The target is a bacterial mobilisation domain-containing protein from Prevotellaceae, and the sequence here may be just one domain of it. Its binding site is a long helical surface where hydrophobic side chains lie among polar and charged ones.

Target sequence: MKEDRRTNRINLHLNNREMELFKAKAKNYRQMSAMIREAVAQFDDIGTVKRIESLNNLADLITNFNHEISKQGGNLNQITKRANELIYQSELNETYYKEVFLPQILLLQKTMKEIKKQQADIFKKLLNI

The starting minibinder, 73 residues long: SEEVKEVFKKIKDFVEKSGGGGDIDGFIEGRKLLLELLKEIDDDDDDDIDNIKAVLEVVKIVNDLLLIFLDKK

This is the structural model for those sequences.
Amino acid sequence: MKEDRRTNRINLHLNNREMELFKAKAKNYRQMSAMIREAVAQFDDIGTVKRIESLNNLADLITNFNHEISKQGGNLNQITKRANELIYQSELNETYYKEVFLPQILLLQKTMKEIKKQQADIFKKLLNI
Amino acid sequence: SEEVKEVFKKIKDFVEKSGGGGDIDGFIEGRKLLLELLKEIDDDDDDDIDNIKAVLEVVKIVNDLLLIFLDKK
Repeated sequence: MKEDRRTNRINLHLNNREMELFKAKAKNYRQMSAMIREAVAQFDDIGTVKRIESLNNLADLITNFNHEISKQGGNLNQITKRANELIYQSELNETYYKEVFLPQILLLQKTMKEIKKQQADIFKKLLNI
Repeated sequence: SEEVKEVFKKIKDFVEKSGGGGDIDGFIEGRKLLLELLKEIDDDDDDDIDNIKAVLEVVKIVNDLLLIFLDKK
């Protein structure tokens, strides 16, 4: 009876720094693939797996939050368009629009831009962990 | 109103978790609550601007805290 053959392949692209680390770790192994297989067999830290899953969940939530923020930006644009229509119909005071309404809309739009920038920075940091 | 009161309670609970944490799971749970609140405000046709403002301010604070946490590693 033959032993179970290794018929599956994975491709792993390494930069020079990563390659030197793999060579160093494989120093006492007959083959680099043997080092990698043993490293994976010993790599079963439940805490590490949960941390990776938590980071992936956070990245997904950031993407969903960016989508929702964009929907609110669209809503604010529609609210502003309707306010302009009411001014045309003399049903909204123009001074109130310019002094009260519009500054609030602009502040919210600025805050949304800042939040999107923060979330892009967070996402970039999560990818580099 | 009762809905606004519930939103502020959820925001308060999230801030307390994030302020006492440093734990990524706390940030994940807090962000889920904020996303849910933002979606509920989007569905509410009444007084959306004030509710949007309140949620966005908390989100900015939470993102500031999360960025500080990620920089500390």

The binder's second helix runs along the target from S54 to Q72, while its third lies mainly against target residues F101 to L126. All structures and outcomes here come from computation, and none has been measured. Each design alters the working design, the best so far, and replaces it only if predicted to bind better.

## Design 1

In L34→A/L56→A, binder L34 starts against target F65, and binder L56 against target M112 and I115. The model suggests that the pair hurts binding. No reliable pose emerges. Alanine probably leaves hydrophobic surface uncovered, though either change could be responsible.

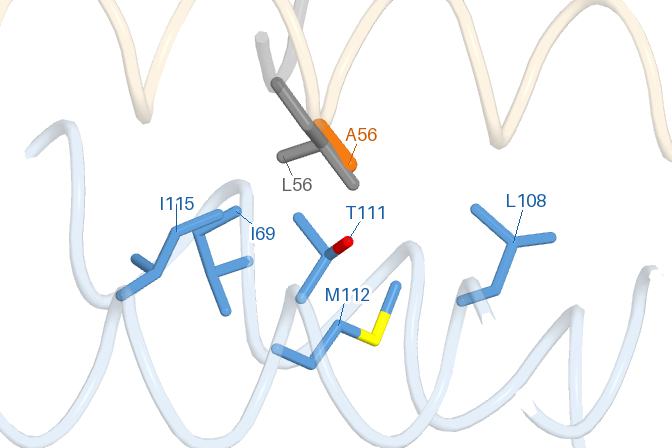
L56→A near target M112 and I115, with the old side chain gray, the new one orange and target residues blue. These views use one predicted model apiece and draw its polar contacts as dashes; the description keeps to bonds found in a majority of the models.

## Design 2

I28→V/L38→F replaces an isoleucine touching target S54 and L58 and a leucine touching target F65, E68 and Q72. The pair shifts predicted binding favorably and is carried forward. Binder V28 now meets target N57, and binder F38 lies on target F65 and E68. An aromatic ring may suit its phenylalanine neighbor, but the two contributions cannot be separated.

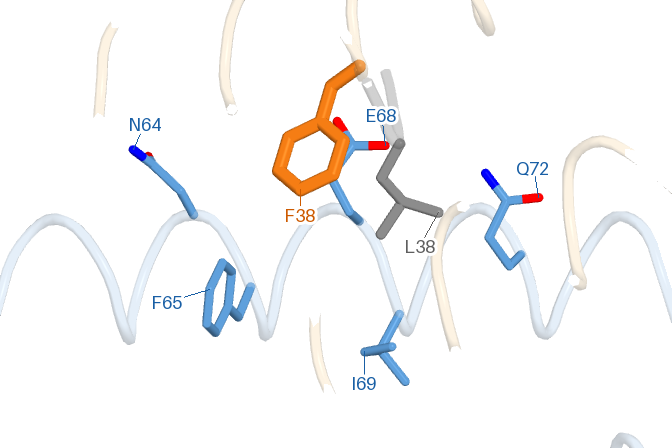
L38→F beside target F65, E68 and Q72.

## Design 3

V28→L enlarges the valine resting on target N57. The predicted outcome is a loss of affinity. The model cannot place the binder with confidence. Leucine reaches farther and branches differently, which may fit this spot poorly.

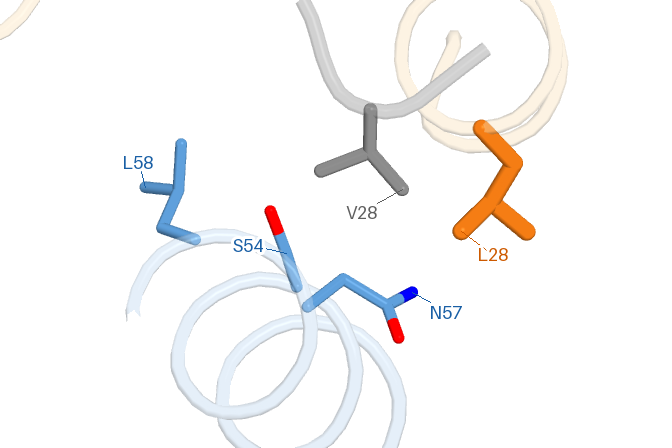
V28→L beside target S54, N57 and L58.

## Design 4

Consider V55→E, at a binder valine touching target Q72. Relative to the working design, computed affinity is sharply lowered, and no dependable pose is found. Burying a carboxylate is costly, and nearby target E68 may also repel it.

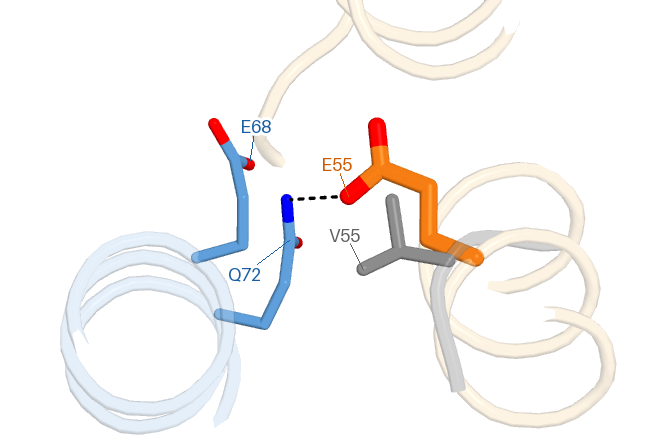
V55→E near target E68 and Q72.

## Design 5

I49→Y replaces an isoleucine contacting target I79. The predicted effect is stronger binding, and this becomes the working design. The tyrosine lies on target Q104 and L108, while binder K60 and N63 gain hydrogen bonds to target Q118 and Q119, respectively. A broad ring with a polar tip plausibly suits this mixed surface.

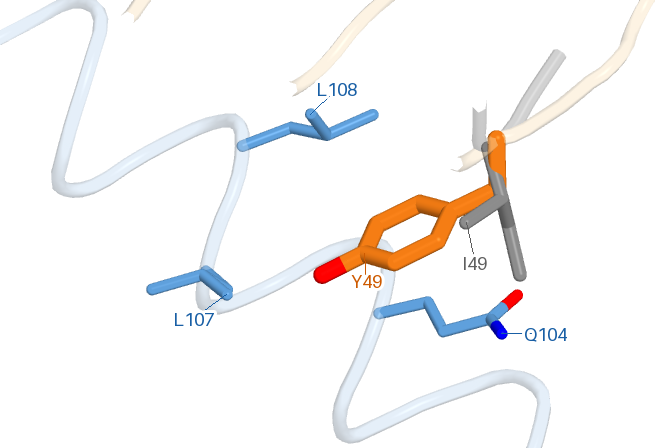
I49→Y near target Q104 and L108, with the old binder laid onto the new pose.

## Design 6

Before D25→E/K60→Q, binder D25 hydrogen-bonds to target S54. Binder K60 touches target T111 and I115, forms a salt bridge with target E114 and has a backbone hydrogen bond to target Q118. In the model, the pair seems to hurt binding badly. Binder E25 has no stable contact, and binder Q60 trades the salt bridge for a hydrogen bond. The second helix also loses contacts with target L61, F65 and Q119, suggesting a wider shift that cannot be pinned on either change.

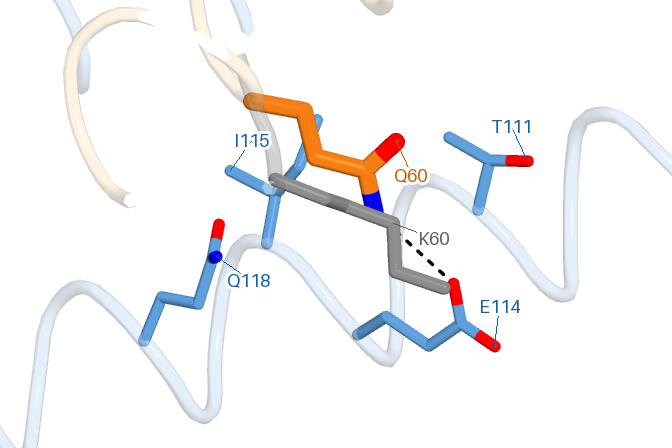
K60→Q beside target T111, E114, I115 and Q118.

## Design 7

V28→L/L56→I alters the valine on target N57 and L58 and the leucine on target T111, M112 and I115. Together they shift predicted binding unfavorably. Binder L28 touches target S54 and L58, while binder I56 leaves target I115 and picks up target Q72 and L108. Since V28→L was already unfavorable alone, the isoleucine need not be at fault.

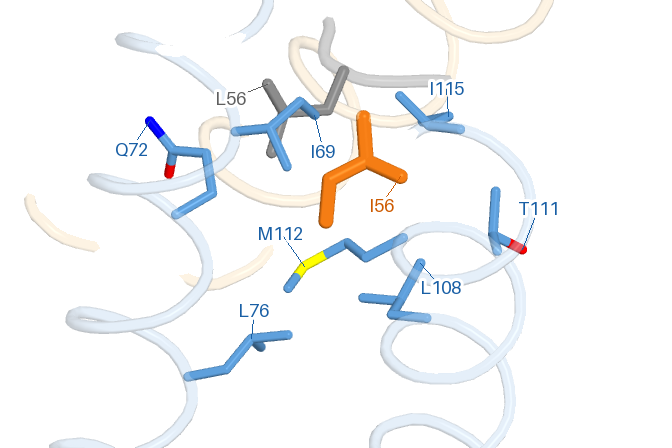
L56→I near target Q72, L108, M112 and I115, with the old binder laid onto the new pose.

## Design 8

In R31→L/Y49→P, the arginine starts on target L61 with a hydrogen bond to target Q119, and the tyrosine on target Q104 and L108. The predicted outcome is a large loss of affinity. Leucine keeps target L61 but cannot make the hydrogen bond, and proline touches only target I79. Either loss could matter, and proline may also disturb the third helix.

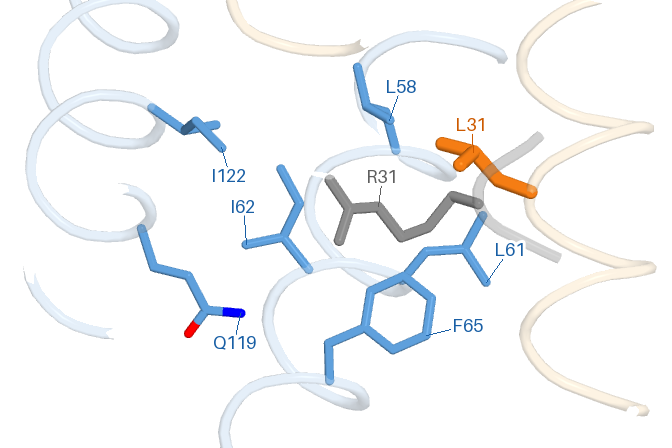
R31→L among target L58, L61, I62 and Q119.

## Design 9

Consider V59→F/K73→D. The valine sits against target F65 and I115, and the terminal lysine lies near the like-charged target R51. Computed affinity falls far below that of the working design, with no trustworthy pose. Aspartate ought to relieve the repulsion, so crowding by the phenylalanine is the likelier cause, although it is not tested alone.

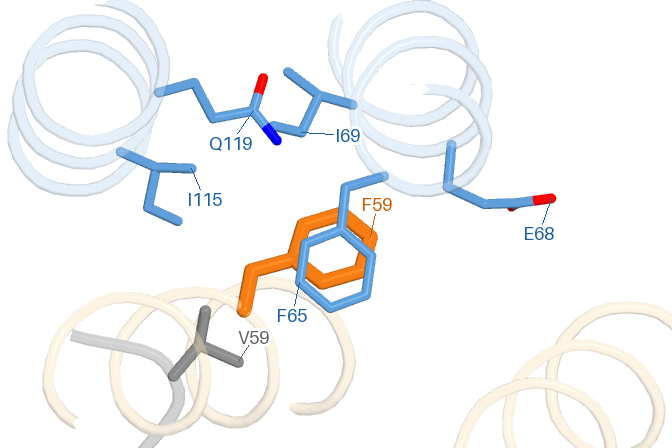
V59→F near target F65, I69 and I115.

## Design 10

L34→F/K39→Q/N63→A/L67→R changes both contacting helices. Binder L34 and K39 touch target F65 and E68, respectively. Binder N63 hydrogen-bonds to target Q118 and Q119, and binder L67 rests on target D121, I122 and K125. Binding is expected to become much weaker, and the model settles on no convincing arrangement. Alanine cannot replace the amide's hydrogen bonds, and arginine may be repelled by target K125, but any of the changes could contribute.

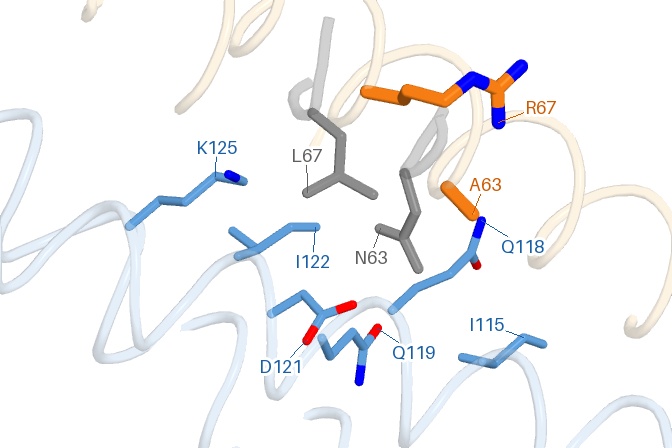
N63→A/L67→R near target Q118, Q119, I122 and K125, with the variant laid onto the earlier pose.

## Design 11

Before I24→N/Y49→T/L66→M/D71→Q, binder I24 touches target S54 and L55, and the tyrosine covers target Q104 and L108. Binder L66 spans target L58 and I122, and binder D71 forms a salt bridge with target K125. The model suggests that this set hurts binding severely, and it yields no reliable pose. Losing hydrophobic bulk and a charge pair at once may be too much.

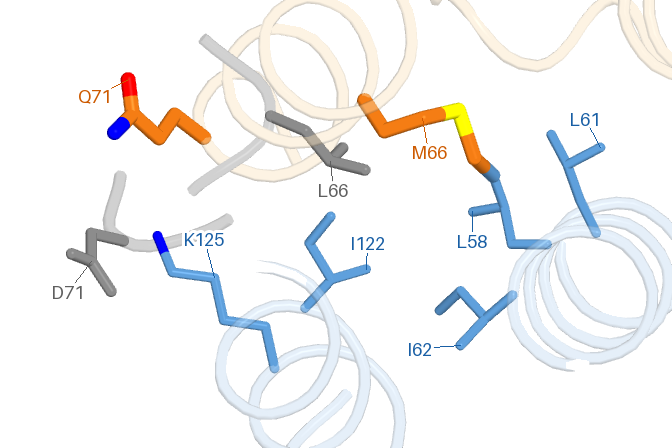
L66→M/D71→Q near target L58, I122 and K125.

## Design 12

Y49→F/L66→F alters the tyrosine on target Q104 and L108 and the leucine between target L58 and I122. Predicted binding shifts very unfavorably. Binder F49 lies instead on target L76, I79, F101 and I105, binder F66 keeps only target I122, and binder K60 loses several contacts. The missing hydroxyl or the added bulk at binder position 66 may displace the third helix.

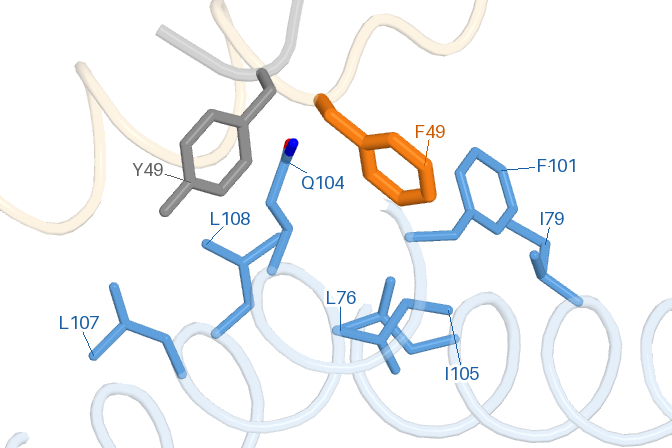
Y49→F among target L76, I79, F101, Q104 and I105.

## Design 13

L35→Q replaces a leucine lying on target F65. The predicted outcome is a steep loss of affinity, and the binder's placement becomes uncertain. This lone change suggests that the target's ring needs a nonpolar partner here, since a buried amide gives up its hydrogen bonds to water.

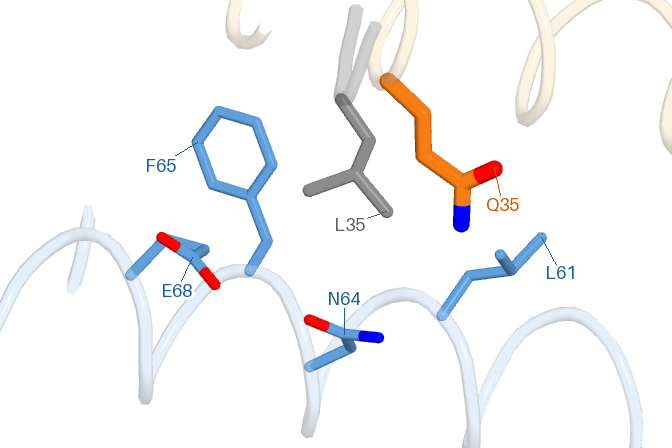
L35→Q near target L61, N64 and F65, with the variant laid onto the earlier pose.

## Design 14

Consider I52→M/K53→Q/K60→Q/L65→E. Binder I52 touches target L108, binder K53 touches target L107, and binder K60 has its salt bridge to target E114. Binder L65 makes no lasting target contact. Predicted affinity is raised, and all four changes join the working design.

The methionine stays on target L108. Binder Q53 lies across target L107 and L108 and hydrogen-bonds to target T111, while binder Q60 hydrogen-bonds to target E114. Binder E65 stays clear of the target, and binder D50 gains a hydrogen bond to target Q104. The added polar links may explain the gain, though no single change can be credited. K60→Q also appeared in design 6, so its effect may depend on its company.

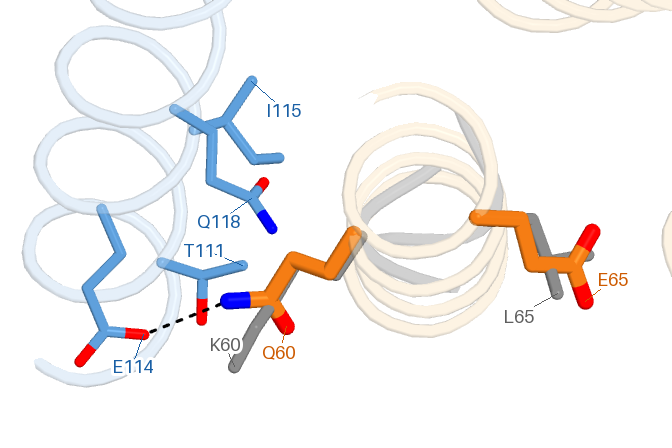
K60→Q/L65→E, with target T111, E114, I115 and Q118.

## Design 15

In L34→S/L56→V/D64→F/L70→R, binder L34 only grazes target F65, and binder L56 covers target T111, M112 and I115. Binder D64 hydrogen-bonds to target Q118, and binder L70 rests on target K125 and L126. The expected effect is far weaker binding, with no credible pose. Removing three leucines probably erodes hydrophobic packing, and the arginine may be repelled by target K125.

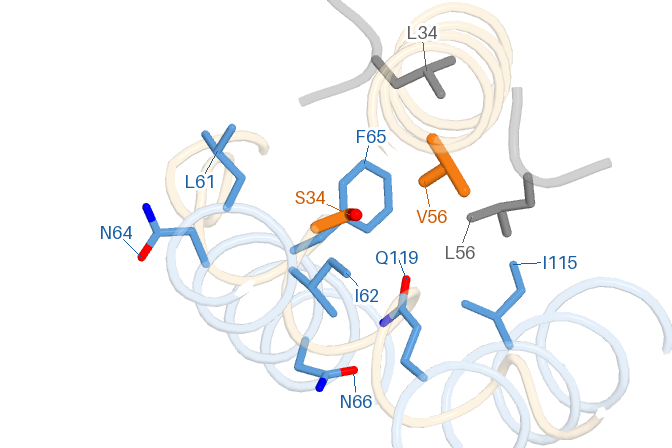
L56→V/L34→S, with target L61, F65 and I115 and the variant laid onto the earlier pose.

## Design 16

Q53→R/L56→Q replaces the glutamine on target L107, L108 and T111 and the leucine on target T111, M112 and I115. In the model, the pair seems to hurt binding greatly. Arginine retains its predecessor's contacts. Binder Q56 hydrogen-bonds to target Q72 and the backbone of target L108 but leaves target M112, and binder R31 loses its bond to target Q119. The new hydrogen bonds apparently fail to compensate for burying a polar group, though the arginine may share the blame.

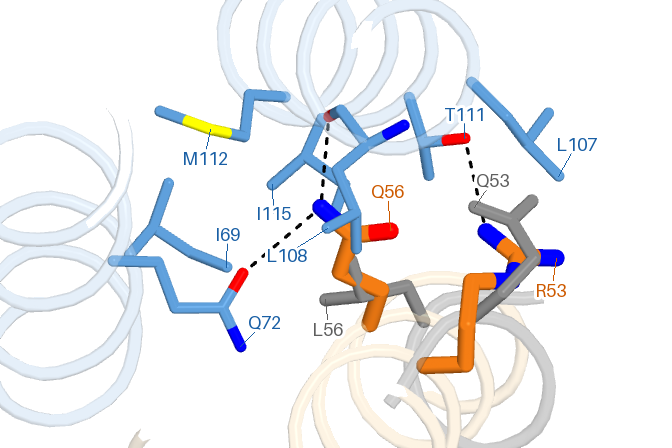
L56→Q/Q53→R near target Q72, L108, T111 and M112.

## Design 17

F8→A/D64→R alters a first-helix phenylalanine with no consistent target contact and the aspartate bonded to target Q118. The pair shifts predicted binding favorably and enters the working design. The alanine stays away from the target, and the arginine merely brushes target Q118. The contacts do not explain this gain.

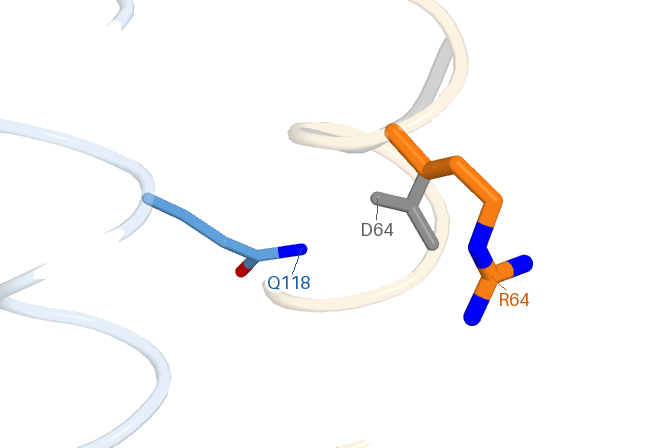
D64→R beside target Q118.

## Design 18

D25→E lengthens the aspartate hydrogen-bonded to target S54. The predicted outcome is essentially no change in affinity, so the working design keeps aspartate. Glutamate makes the same bond, although binder V28 loses touch with target L58. Either acid seems adequate here, so this change alone is unlikely to explain design 6.

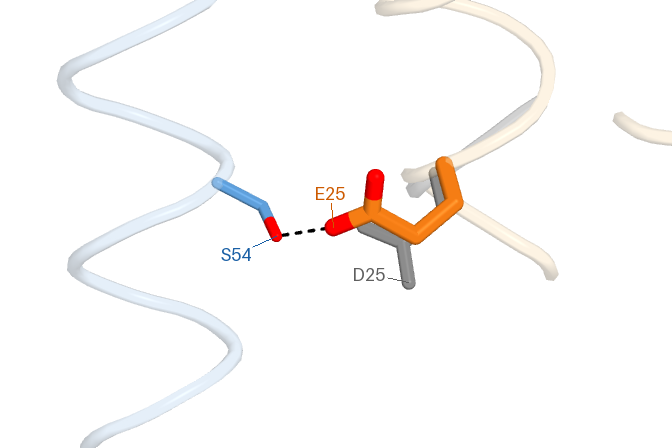
D25→E beside target S54.

## The final design and its interface

Design 17 is the overall best, with a confidently modelled interface and far better predicted binding than the start. It carries F8→A/I28→V/L38→F/I49→Y/I52→M/K53→Q/K60→Q/D64→R/L65→E.

Final sequence: SEEVKEVAKKIKDFVEKSGGGGDIDGFVEGRKLLLELFKEIDDDDDDDYDNMQAVLEVVQIVNRELLIFLDKK

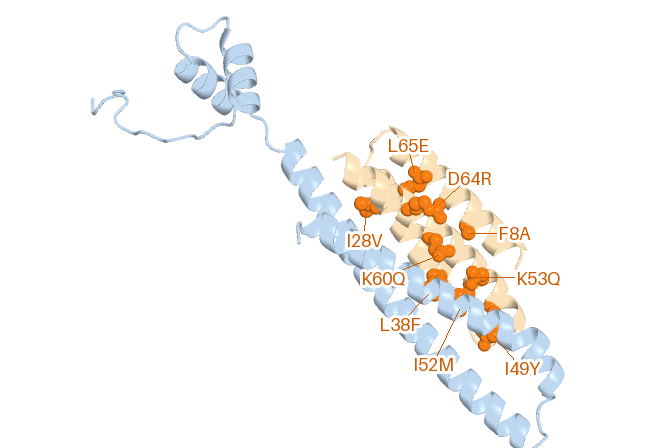
The whole final complex, with the target pale blue, the binder pale orange and side chains that differ from the start as orange spheres.

The predictions favor well-fitted hydrophobic side chains along both contacting helices. Binder L35, F38 and V59 surround target F65, binder L56 covers target M112 and I115, and binder L66, L67 and L70 cover the patch formed by target L58, I122 and L126. Single changes support leucine at binder position 35, valine over leucine at 28, valine over glutamate at 55, and tyrosine over isoleucine at 49, facing target Q104 and L108.

The favored designs also pair polar groups with this surface: binder R31 and N63 with target Q119, binder Q53 with target T111, binder Q60 with target E114, binder D71 with target K125, and either acid at binder position 25 with target S54. Their individual worth is less certain.

Above all, the predictions argue against an amide at binder position 35 or an acid at 55. More tentatively, since these changes came in combinations, they discourage shrinking binder L56 or making it polar, replacing binder Y49, and putting bulky rings at binder positions 59 and 66.